Researcher: The target is the bacterial enamine deaminase RidA.

Target sequence: MPRQHINPDTLMKMSSYSQVVVASGSRTVYVAGQGAFDSEMRLIGAGDYYAQTVKALQNLATALEAAGAQLSDVVSSVMYVKDLNPAVLEQFSRAVSEALDGKPFPPNASTMVGVQALGFPDMLVEISAVAVID

Starting minibinder sequence: SKSVKELAKEMSELVDRLDKKNKAGPPNENITWIVAYMKGVLGGKVSDDEDMKKKLRDNIEIAKMMLKKYFGE

Predicted structure:
């Protein structure tokens, strides 16, 4: 069954996410929150929301690939952003718009929330996701 | 139908107008945040594909709706 995105006319609309995603598949993939770390625990893009968001999305794609999934299979995500404000949002949304080699991270049922701090020093963004595949 | 380049240009013009009108008086915070999001989309690499075209068209519709709702356009 194809994935269905539903945006009721009585709810607000933004191009950044879907209000509802209905998905059907034999496997559900839960991906732990991804930050801008490499395999040696080095932070990529210190002080840089754009660079950290790109790296976090690349790590999310890598984690999904290990389960045979892609970013386009994500049905739900949570985006944690330290000190979220309009300037930060601009950098974050730029990264999201081009994370797939110049293609946007596809809309899904997502939440964005500003936080005071994340689990590591200098970590600015963290992204968790759920995907559905066959 | 419009190309990705034409859609990006149209969106850019609407966002600039929305931002200018919002800054002409006391700014509306909802508009400030939406403009920040839309500027981020425009600042990214704009690939020529149908997913990007849909994203640009959706943002154009939202920007037009906000200009009408908040500034009578």
């Amino acid at each position: 069954m194809p994935r269905q995105h539903i945006n009721p006319d009585t709810l607000m609309k933004m191009s950044s996410y879907s209000q509802v995603v209905v998905a059907s598949g034999s496997r559900t993939v839960y991906v732990a929150g991804q930050g801008a770390f490499d395999s040696e625990m080095r932070l990529i893009g210190a002080g840089d929301y754009y660079a950290q968001t790109v790296k976090a999305l690349q790590n999310l794609a890598t984690a999904l690939e290990a389960a045979g999934a892609q970013l386009s299979d994500v049905v739900s995500s949570v985006m944690y952003v330290k000190d979220l404000n309009p300037a930060v949002l601009e950098q974050f949304s730029r990264a999201v718009s081009e994370a797939l080699d110049g293609k946007p991270f596809p809309p899904n049922a997502s939440t964005m929330v500003g936080v005071q701090a994340l689990g590591f020093p200098d970590m600015l963004v963290e992204i968790s996701a759920v995907a559905v595949i066959d | 139908s419009k190309s990705v380049k034409e859609l990006a240009k149209e969106m850019s013009e609407l966002v600039d107008r929305l931002d200018k009108k919002n800054k002409a008086g006391p700014p509306n915070e909802n508009i400030t945040w939406i403009v920040a999001y839309m500027k981020g989309v425009l600042g990214g690499k704009v690939s020529d594909d149908e997913d990007m075209k849909k994203k640009l068209r959706d943002n154009i519709e939202i920007a037009k709706m906000m200009l009408k709702k908040y500034f009578g356009e």

The structures and binding effects discussed here are computed predictions, so experiments might show something different.

What does Y37→R, in the binder's second helix, do in the first trial?

Modeller: It is expected to make little difference, so Y37 stays. The tyrosine hydrogen-bonds to target S15 and lies against S16, L89 and S93. Arginine keeps only L89 of these but reaches target M14. Its long side chain may supply enough nonpolar contact to offset the losses.

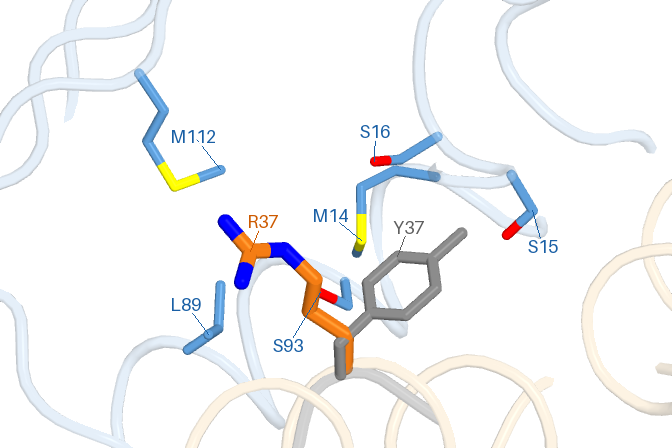
Y37→R is shown with the old side chain gray, the new one orange, and target M14, S15, S16, L89, S93 and M112 blue. Dashes in these pictures mark polar contacts in a single prediction; the text follows the consensus of the predictions, so the two can differ.

Researcher: What about S47→K/D51→E/K55→F, spanning the binder's third helix and the loop before it?

Modeller: Together they are expected to help, and this becomes the best design so far. S47 hydrogen-bonds to the backbone of target G102, while K47 holds G102 backbone to backbone and adds a salt bridge to target D101. E51 pairs with target K103, where the shorter aspartate has no steady contact. F55 gives up lysine's hydrogen bond to target S97 and rests against S15 and P104. Charge pairing and ring packing could both contribute, but their effects can't be separated here.

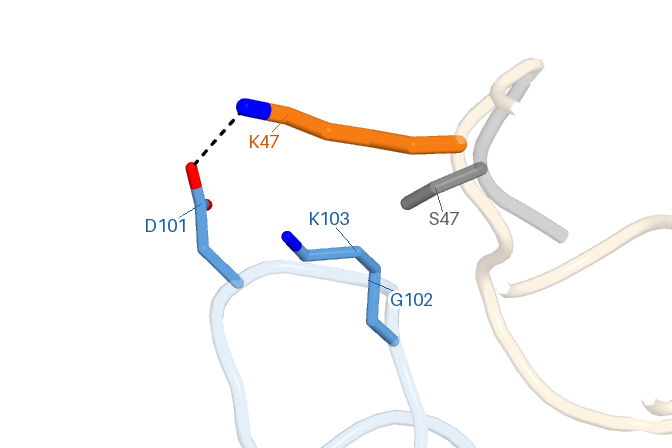
S47→K is shown beside target D101, G102 and K103.

Researcher: And V46→L, in that same loop?

Modeller: Leucine is expected to help and is carried forward. Both side chains only graze target G102, so the contacts don't explain the gain.

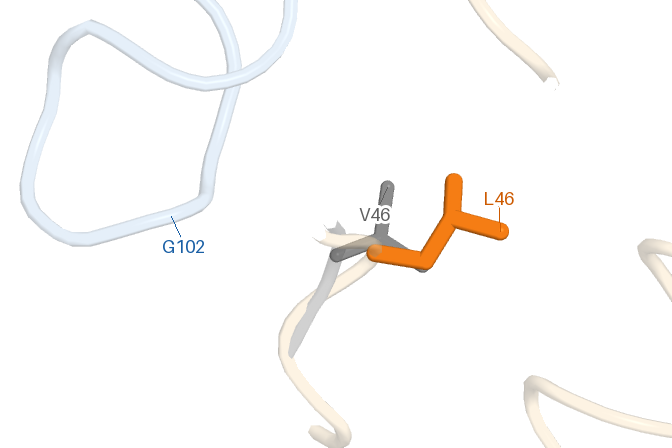
V46→L appears with target G102.

Researcher: How does M52→E, in the third helix, fare?

Modeller: It is expected to hurt badly, so M52 remains. Methionine lies against target K103 and P104, whereas glutamate hardly reaches G102 and P104. Binder K47 also loses its salt bridge and backbone hydrogen bond. The proline ring and lysine's hydrocarbon stem probably suit a nonpolar partner better than a carboxylate.

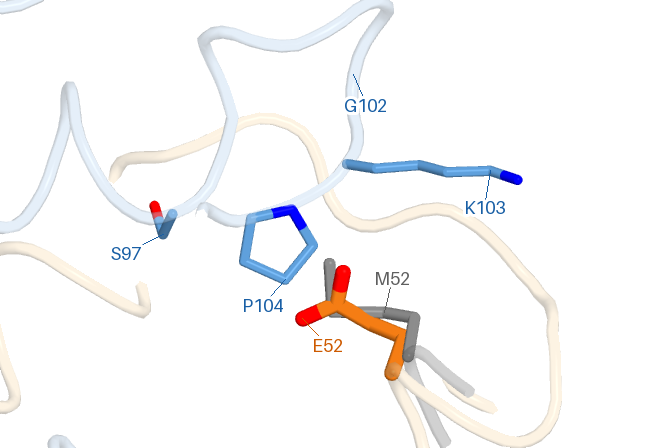
M52→E is drawn with target S97, G102, K103 and P104.

Researcher: What happens with G40→T/D49→Y/M52→E, across the second helix, loop and third helix?

Modeller: This set is expected to hurt greatly and is dropped. The binder can't be placed reliably, so its new contacts are unknown. In the best design so far, G40 sits close to target E90, S93, R94 and S97, and D49 forms a salt bridge with target K103. Since M52→E is very damaging alone, the trial says little about the other two substitutions.

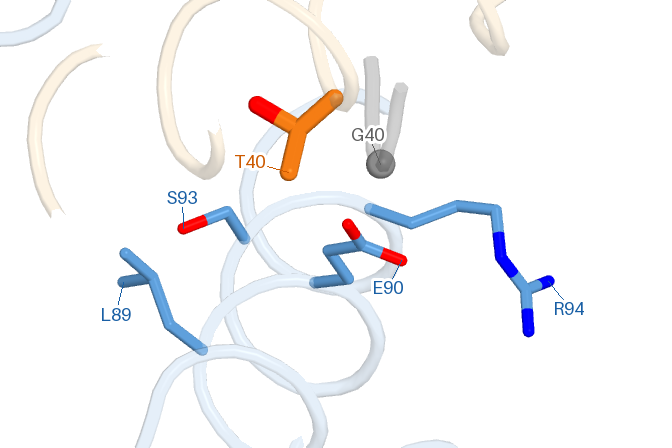
G40→T is shown with target L89, E90, S93 and R94.

Researcher: And A36→W/L46→N/M52→Y, in those same three segments?

Modeller: They are expected to hurt severely, and none is kept. The binder adopts a different pose. A36 rests on target P86, but W36 meets target M12 instead, and neither N46 nor Y52 finds a steady partner. The larger rings may not fit the original arrangement, though no single substitution can be blamed.

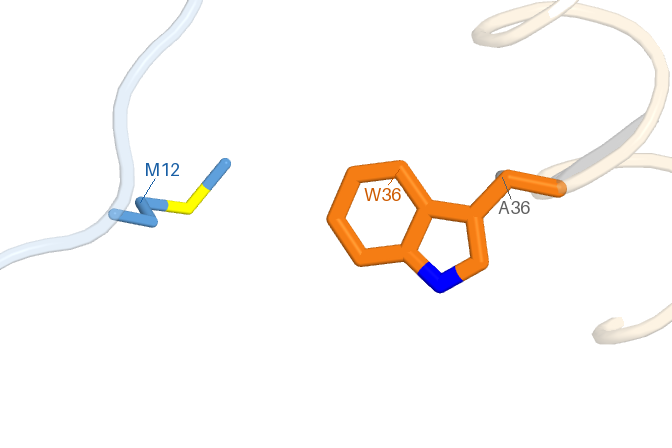
A36→W appears near target M12, with the old binder laid onto the new pose.

Researcher: What does V41→N do in the second helix?

Modeller: Asparagine is expected to hurt a great deal, so valine stays. V41 packs against target S97, while N41 only brushes S15, S93 and S97. Binder Y37 gains hydrogen bonds to target S16 but loses its packing against S93. A polar amide here may unsettle the fit against the target helix.

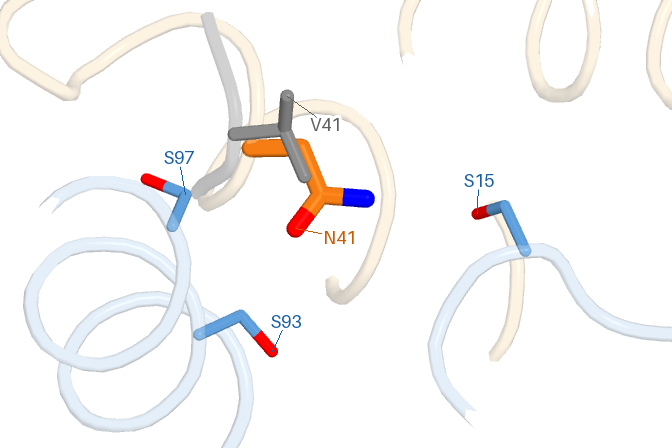
V41→N is drawn beside target S15, S93 and S97.

Researcher: How about I34→W/Y37→L/K47→N, in the second helix and loop?

Modeller: The combination is expected to hurt substantially and is set aside. W34 touches target M14, as isoleucine does. L37 keeps target L89 and S93 but loses S15 and S16. N47 hydrogen-bonds to the backbone of target G102 but lacks the charge for a salt bridge with D101, and binder D49 loses target K103 too. The missing polar contacts are a plausible cause, though the trial isolates none of them.

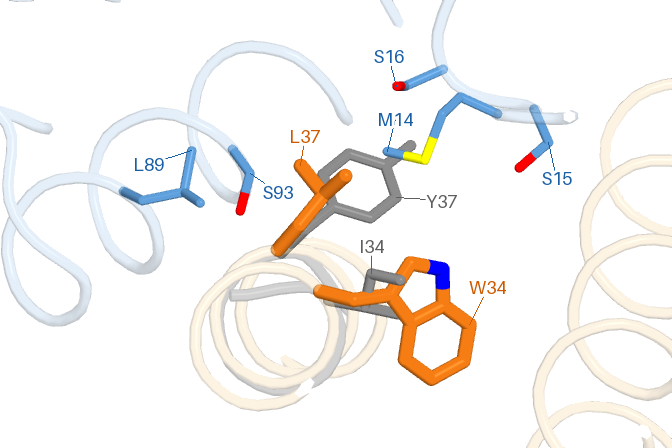
Y37→L and I34→W are shown with target M14, S15, S16, L89 and S93.

Researcher: What comes of K45→R, in the binder's loop?

Modeller: Predicted binding is about unchanged, and K45 is retained. Lysine contacts target E98 and G102, with a backbone hydrogen bond to E98. Arginine loses that bond but adds a salt bridge to target D101, while binder G43 loses its backbone hydrogen bond to target R94. The gain and losses may cancel.

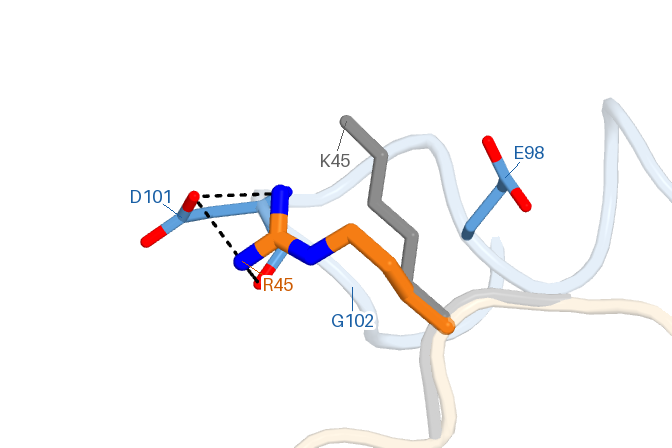
K45→R appears with target E98, D101 and G102.

Researcher: And K45→Q at the same position?

Modeller: That is expected to hurt sharply, so lysine stays again. No dependable pose emerges with glutamine. Because arginine is tolerated and this neutral side chain is not, positive charge near the target's acidic E98 and D101 probably matters.

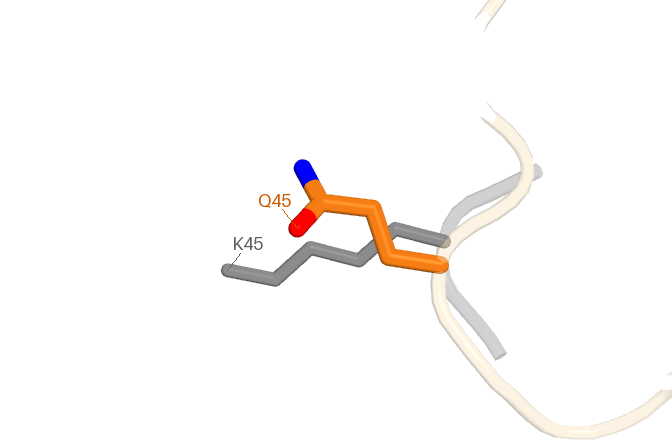
K45→Q is shown with the old binder laid onto the new pose and no target residue close enough to draw.

Researcher: What does W33→S do in the second helix?

Modeller: It is expected to hurt, and W33 is kept. Tryptophan spreads across target L84, N85, P86 and L89, whereas serine scarcely reaches L89. Binder Y37 and V41 gain backbone hydrogen bonds to target S93, but these apparently can't replace the broad surface of the ring.

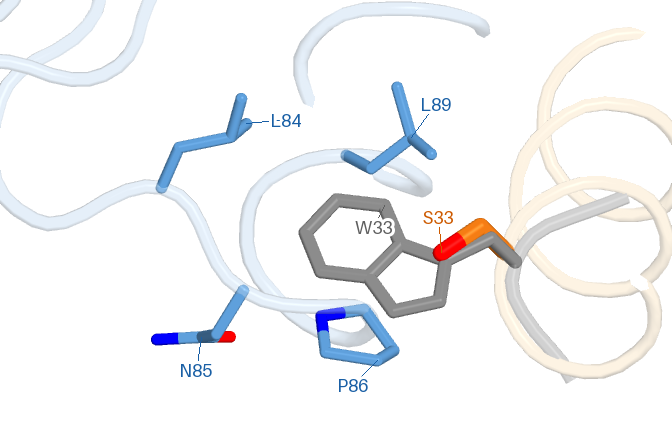
W33→S is drawn with target L84, N85, P86 and L89.

Researcher: How does W33→M/G43→E/E51→Q, in the second and third helices, compare?

Modeller: These are expected to hurt heavily, leaving the best design so far unchanged. The pose is too uncertain to read. The substitutions remove the tryptophan ring, replace a glycine whose backbone bonds to target R94, and neutralize the partner of target K103. Any of these could contribute.

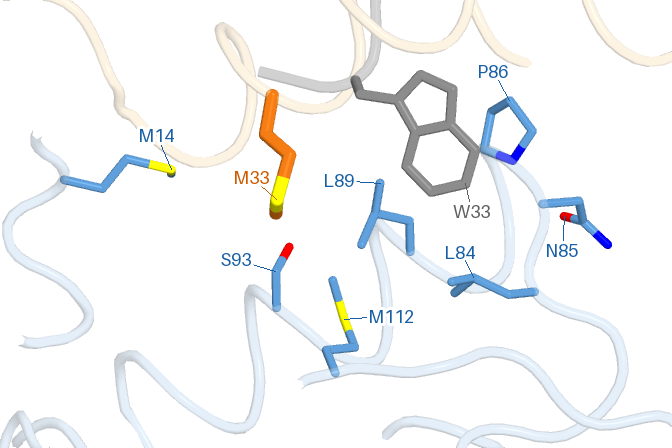
W33→M appears among target M14, L84, N85, P86, L89, S93 and M112.

Researcher: What about D49→S, in the loop?

Modeller: Serine is expected to help, giving a new best design so far. Aspartate forms a salt bridge with target K103, which serine only skims. Elsewhere, binder Y37 and V41 gain backbone hydrogen bonds to target S93, and binder K45 gains one to S97. Y37 loses its bond to target S15, V41 its packing against S97, and binder G43 its bond to R94. The binder may settle better along the target helix, with E51 still pairing with K103, but the contacts leave the cause uncertain.

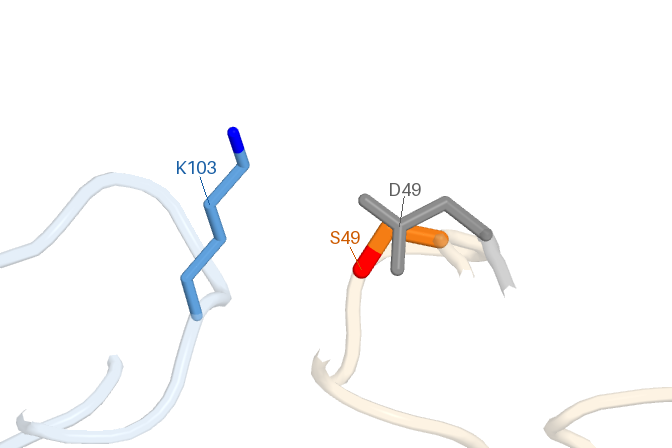
D49→S is shown beside target K103.

Researcher: And L46→F/S49→P/D58→L, in the loop and third helix?

Modeller: This trio is expected to hurt greatly and is not carried forward. Beforehand, L46, S49 and D58 make only glancing contact with target G102, K103 and S15, respectively. Afterwards there is no trustworthy placement. Proline or the bulky phenylalanine might distort the loop, but that is conjecture.

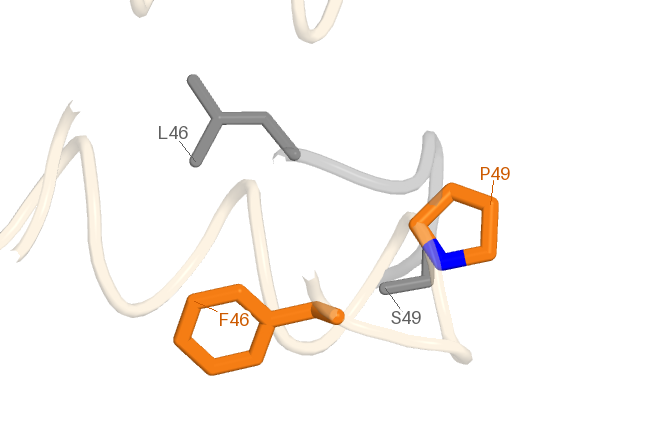
L46→F and S49→P are shown with the old binder laid onto the new pose and no target residue near enough to draw.

Researcher: What does N59→M do in the third helix?

Modeller: Methionine is expected to hurt badly, so N59 stays. Asparagine hydrogen-bonds to target S15, which methionine hardly touches. Binder I62 also loses S15, E51 its salt bridge to target K103, and V41 its backbone bond to target S93. The short amide's hydrogen bond may help position the whole helix.

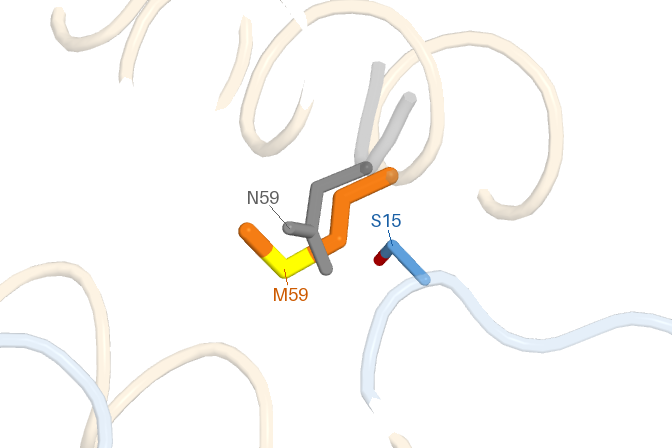
N59→M is drawn with target S15.

Researcher: And F55→R, one turn earlier in that helix?

Modeller: It is expected to hurt, and phenylalanine is retained. Both pack against target S15 and P104, and arginine adds hydrogen bonds to the backbones of S15 and F105. Binder Y37 and K45 regain bonds to target S15 and E98, but V41, K45 and K47 lose backbone bonds to target S93, S97 and G102. A nonpolar ring may fill this spot while leaving the loop better seated.

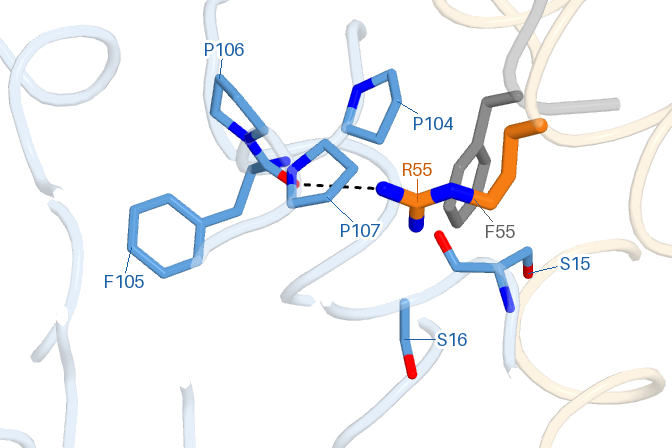
F55→R appears with target S15, S16, P104, F105, P106 and P107.

Researcher: Which design is best overall?

Modeller: The one carrying V46→L/S47→K/D49→S/D51→E/K55→F. It is predicted to bind far better than the start, with a confidently modelled interface.

Final sequence: SKSVKELAKEMSELVDRLDKKNKAGPPNENITWIVAYMKGVLGGKLKDSEEMKKFLRDNIEIAKMMLKKYFGE

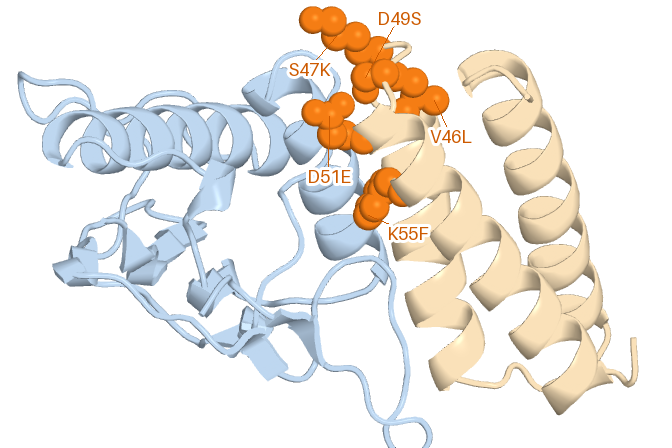
The whole final complex is shown with the target pale blue, the binder pale orange, and side chains that differ from the start as orange spheres.

Researcher: What does this target want from a binder?

Modeller: The predictions favor nonpolar packing from two binder helices. That means a broad aromatic at 33 over target L84 to P86 and L89, methionine at 52 and phenylalanine at 55 against target P104, and valine at 41 beside the target helix. Position 37 accepts tyrosine or arginine, at least in the starting design.

Around that packing, they favor positive side chains at binder 45 and 47 near target D101, glutamate at 51 facing target K103, and asparagine at 59 for target S15, although 47 and 51 are only ever varied in combinations. In the loop, they prefer leucine at 46 and serine at 49, despite little direct contact.

They argue against shrinking 33 to serine, putting a polar amide at 41, removing the charge at 45, placing charge at 52 or 55, or giving up the hydrogen bond at 59.